The starting design was a 113-residue nanobody directed at an FMN-binding protein from Kiritimatiellota.

Target sequence, possibly one domain of the protein: MNSKCRQILLLIWLSLAGLSQSGVASDSFVQGVLGELPAEEKILLRGEVLDAIRTVYGNRYPASSVSYWEKAGRRVWILKSRGKHGYVEAGFVTEAERLVRVRVLDSKEVRGKVIETERFLKQFVGSGLDETHQLDQRVDGVSGATVSVNALKKMALVALVLDSFVSDGISPCL

Starting nanobody: QVQLVESGGGLVQPGRSLRLSCAASGYDFSTSIMAWYRQAPGKQRELVASILGERIAKYADSVKGRFTISRDNGKNTVYLQMNSLKPEDTAVYYCNVGLGEYWGQGTQVTVSS

Residues are numbered sequentially along each chain, not by an antibody scheme. All structures and outcomes described here are computed predictions, untested by experiment.

The nanobody engaged the target mainly through CDR2. Its S50 hydrogen-bonded to target H133 and the backbone of E131, while K58 lay along the same target loop. Binder L52 and I56 rested against helical surfaces, and R55 formed a salt bridge with target E48. In CDR1, T31 met target D51, R54 and T55, and I33 sat against T55 and H133. Framework L47 and CDR3 L99 touched target E131 and T132, respectively.

## Variant 1: S30V/I56M

Against the starting design, S30V/I56M won on predicted affinity. In CDR1, valine settled against target D51, which serine had only grazed. In CDR2, methionine kept isoleucine's contacts with target V161, S164 and F165 and gained a backbone hydrogen bond to H133, although binder K58 lost its bond to target L129. Either substitution could have supplied the gain, and the variant became the parent.

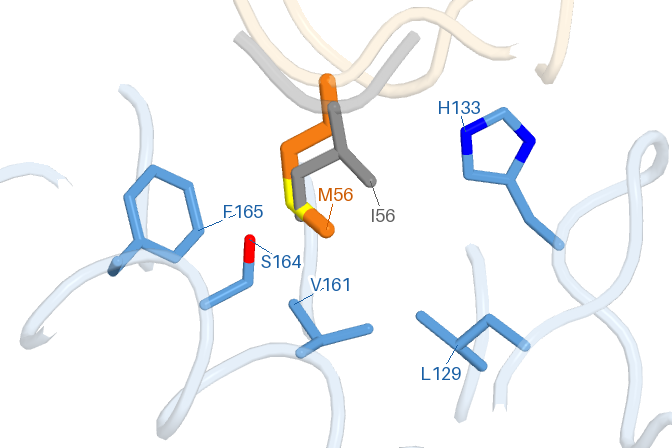
I56M near target H133, V161, S164 and F165, with the old side chain gray, the new one orange and target residues blue. These views use one predicted model apiece and draw its polar contacts as dashes; the text goes by what most predictions agree on, which may be fewer bonds.

## Variant 2: T31H

With T31H, the computed affinity improved. Threonine had touched target R54 and made a backbone hydrogen bond to T55. Histidine gave up that bond but kept R54, and both contacted and hydrogen-bonded to D51. Its imidazole, a longer-reaching donor, plausibly suited the carboxylate better. H31 was carried forward.

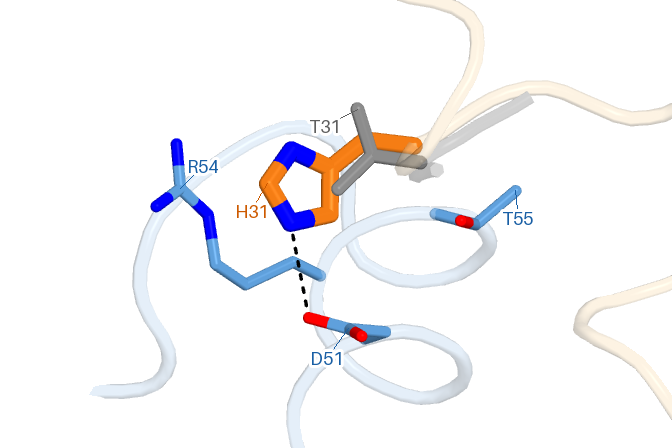
T31H beside target D51, R54 and T55.

## Variant 3: I33R

I33R yielded a binder predicted to grip the target far less firmly than the parent. Isoleucine had fitted against target T55 and H133, whereas the arginine variant could not be placed reliably. A long, charged side chain was probably hard to accommodate there.

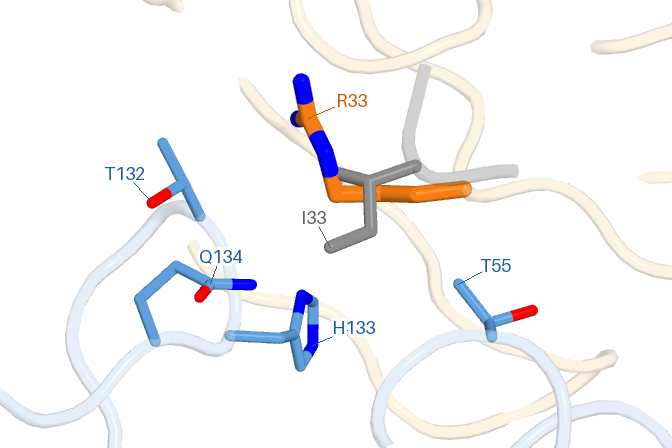
I33R with target T55, T132, H133 and Q134.

## Variant 4: L52I/R55S

Adding L52I/R55S was expected to weaken binding. At CDR2 position 52, isoleucine retained leucine's contacts with target A52, T55, H133 and V161 but lost V56. Serine at 55 replaced the salt bridge to target E48 with a hydrogen bond and no longer reached F165 or I170. Poorer nonpolar fit and lost charge pairing could both have contributed.

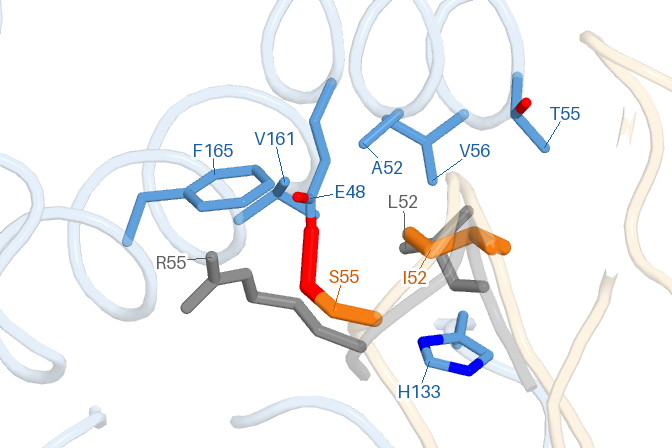
L52I/R55S among target E48, A52, T55, V56, H133, V161 and F165.

## Variant 5: S50R/Y59L

The calculations indicated that S50R/Y59L strongly disfavored complex formation. No dependable binding arrangement emerged. In the parent's CDR2, S50 had hydrogen-bonded to target E131 and H133, while Y59 only brushed E131. Crowding by arginine was the likelier cause, though this pair alone could not establish it.

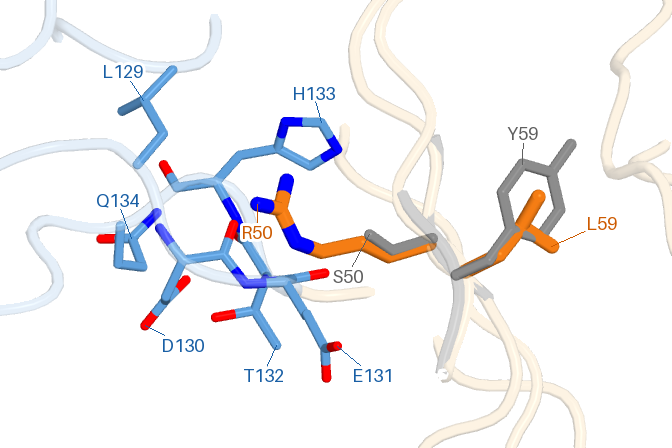
S50R/Y59L laid onto the parent's pose, near the target loop from L129 to Q134.

## Variant 6: V30L/M56F

Against the parent, V30L/M56F came out ahead on predicted affinity. Leucine, like valine, leaned on target D51. Phenylalanine preserved the backbone bond to target H133 and the contacts with S164 and F165, but left V161. Next door, binder R55 gained a salt bridge to target D168. That pairing, or an aromatic ring meeting F165, may have helped, although a contribution from L30 could not be excluded. This variant became the parent.

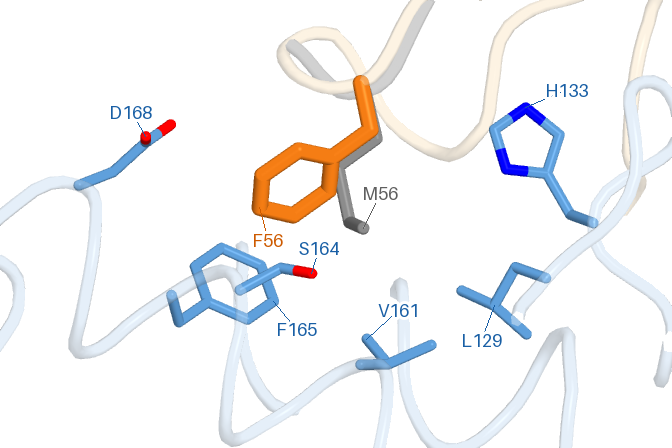
M56F near target H133, V161, S164, F165 and D168.

## Variant 7: H31I/F56I

For H31I/F56I, the modelled affinity fell sharply. I31 regained a backbone bond to target T55, but could not hydrogen-bond to D51 as histidine had, and lost R54. I56 touched target V161 but lacked the backbone bond to H133. Binder R55 also parted from target D168, and L30 from D51, so the cost may have been spread across both loops.

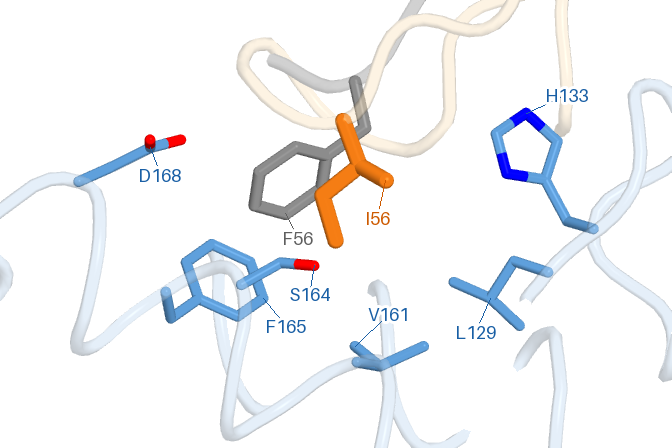
F56I near target H133, V161, S164, F165 and D168.

## Variant 8: S50R

S50R alone gave a binder expected to hold the target much less firmly. As in variant 5, its position on the target was uncertain, showing that arginine sufficed without Y59L. Although the target loop was acidic, serine's bond to E131 had involved the backbone. A small hydroxyl apparently suited this close approach to E131 and H133 better than a bulky positive group.

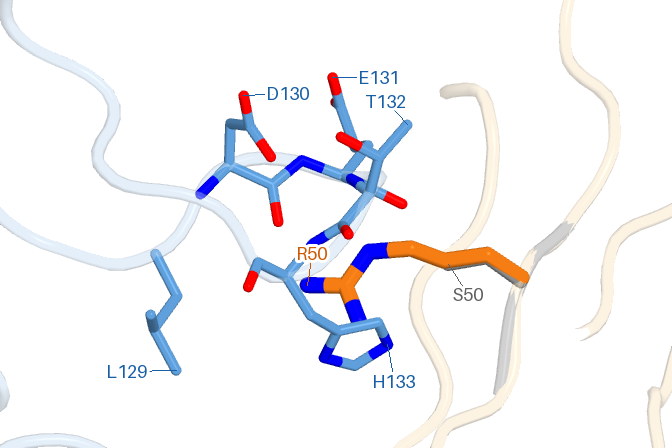
S50R laid onto the parent's pose, beside target L129, D130, E131, T132 and H133.

## Variant 9: I51V/R55I

Introducing I51V/R55I was predicted to make binding much weaker. CDR2 residue 51 only skimmed target H133 in either form. Isoleucine at 55 kept target F165 but lost I170 and the salt bridges to E48 and D168. Binder E54 gained a backbone bond to target E48, but brought like charges together. Loss of arginine's charge and reach was the most plausible explanation.

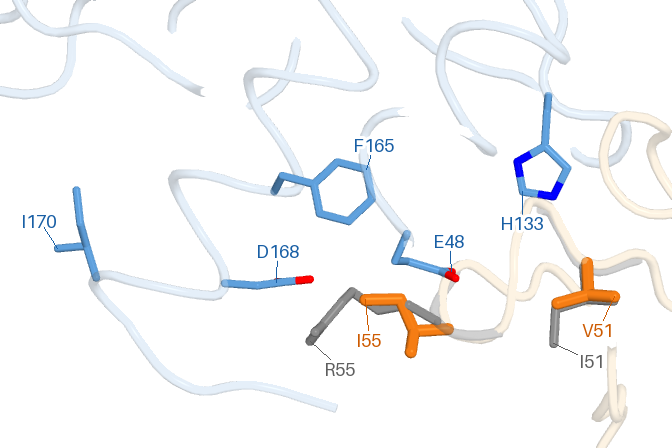
I51V/R55I with target E48, H133, F165, D168 and I170.

## Variant 10: E54G/F56I

In the calculations, E54G/F56I greatly disfavored association. Neither glutamate nor glycine at CDR2 position 54 made a lasting target contact. I56 kept the backbone bond to target H133 and the contacts with S164 and F165, and added V161. The contacts therefore did not explain the decline, which might have reflected the missing aromatic ring or a more flexible loop.

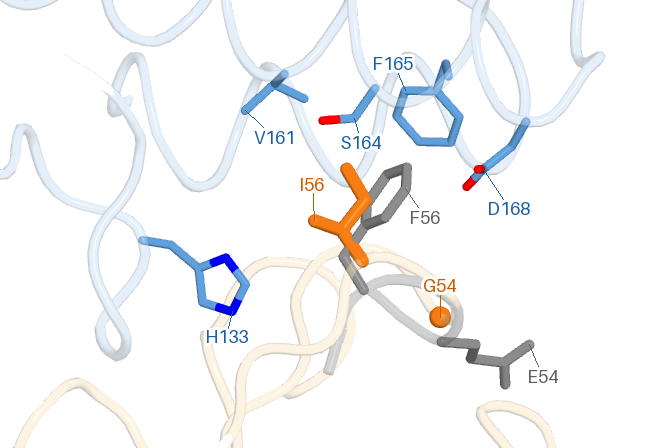
E54G/F56I near target H133, V161, S164, F165 and D168.

## Variant 11: L52E/Y59M

L52E/Y59M lost heavily to the parent on predicted affinity. It had no well-defined placement on the target. L52 had nestled among target A52, T55, V56, H133 and V161, where a carboxylate would probably shed water with little compensation. A role for the peripheral Y59M remained possible.

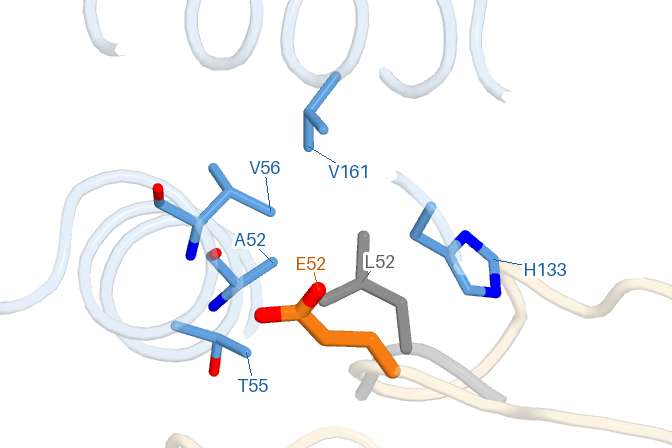
L52E laid onto the parent's pose, among target A52, T55, V56, H133 and V161.

## Variant 12: I33L

With I33L, the computed affinity declined. Leucine kept target H133 but exchanged T55 for T132. Since the side chains are isomers, shape seemed to matter: isoleucine, branched nearer the backbone, spanned the target's helix and loop, while leucine met only the loop.

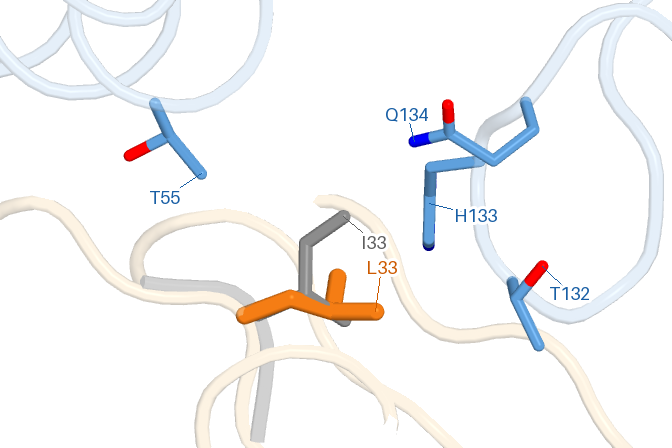
I33L with target T55, T132, H133 and Q134.

## Variant 13: I33H/R55W

I33H/R55W produced a binder predicted to grip far more loosely. Its binding arrangement could not be resolved. Histidine put a polar ring where isoleucine had met target T55 and H133, and tryptophan removed the charge that had paired with target E48 and D168. Either could have been disruptive.

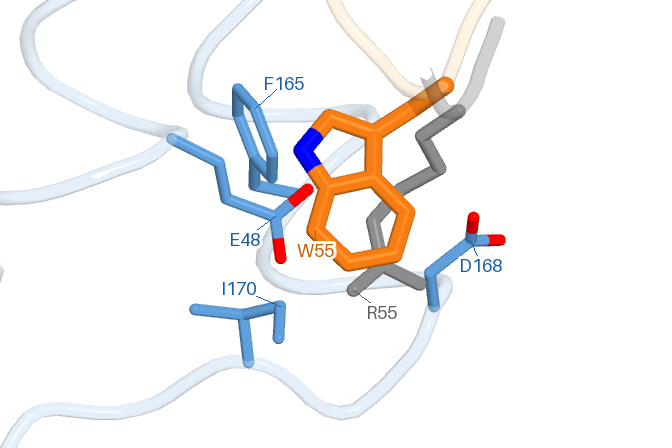
R55W laid onto the parent's pose, near target E48, F165, D168 and I170.

## Variant 14: L30F/Y59F

Adding L30F/Y59F was expected to loosen binding. F30 made only glancing contact with target D51 and T55, where leucine had rested against D51. Residue 59 stayed marginal to target E131 with or without its hydroxyl. A poorer fit of the ring at 30 was plausible, but was not isolated.

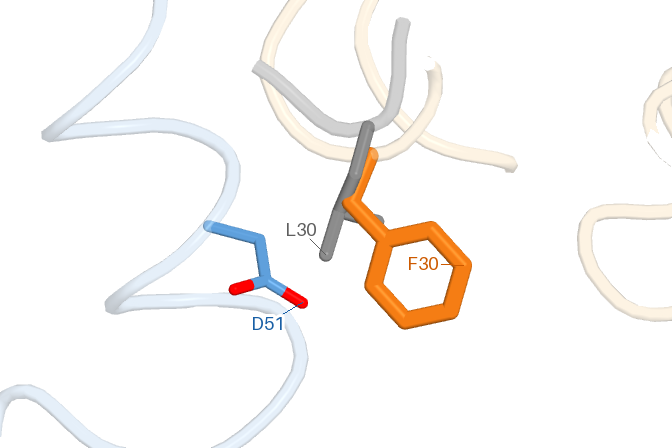
L30F beside target D51.

## Variant 15: S50D/L52F

The modelling indicated that S50D/L52F strongly disfavored the complex. No trustworthy placement was found. Aspartate removed the hydroxyl that had bonded to target E131 and H133 and brought negative charge toward an acidic loop. Phenylalanine may also have overfilled leucine's site by target V56 and V161.

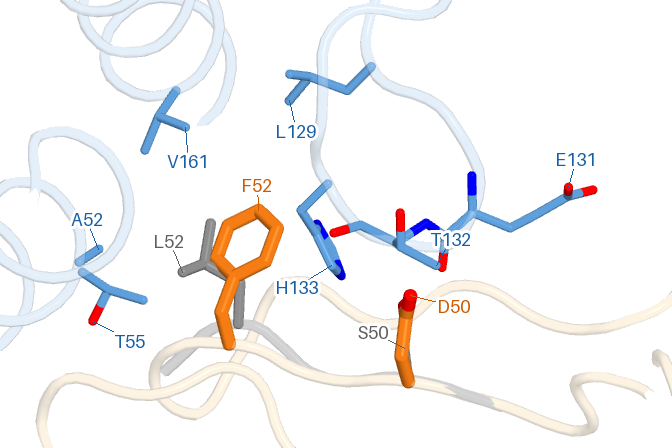
S50D/L52F laid onto the parent's pose, near target A52, T55, L129, E131, T132, H133 and V161.

## The final design

Variant 6 remained the best design, carrying S30L/T31H/I56F relative to the start. Its predicted binding was far stronger, and its interface was modelled with confidence.

Final nanobody: QVQLVESGGGLVQPGRSLRLSCAASGYDFLHSIMAWYRQAPGKQRELVASILGERFAKYADSVKGRFTISRDNGKNTVYLQMNSLKPEDTAVYYCNVGLGEYWGQGTQVTVSS

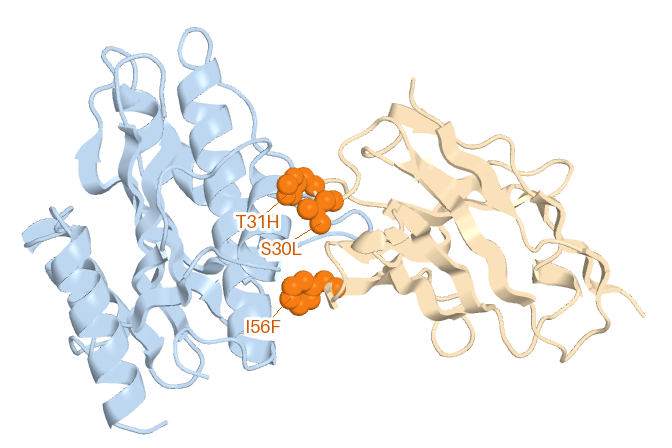
The final complex, with the target pale blue, the binder pale orange and side chains that differ from the start as orange spheres.

For this target, the predictions favored a CDR2 with a small hydroxyl at 50 for the target's E131–H133 loop, leucine at 52 for the largely nonpolar patch around V56 and V161, arginine at 55 for E48 and D168, and phenylalanine at 56 against F165. In CDR1, they favored histidine at 31 and an aliphatic residue at 30, both facing target D51, with isoleucine at 33 against T55 and H133. Only the preferences at 31, 33 and 50 rested on single substitutions.

The predictions argued against charge or bulk at binder positions 33, 50 and 52, against removing the positive charge at 55, and against returning 56 to isoleucine. Even an isomer was disfavored at 33, suggesting that this surface selected for side-chain shape as well as chemistry.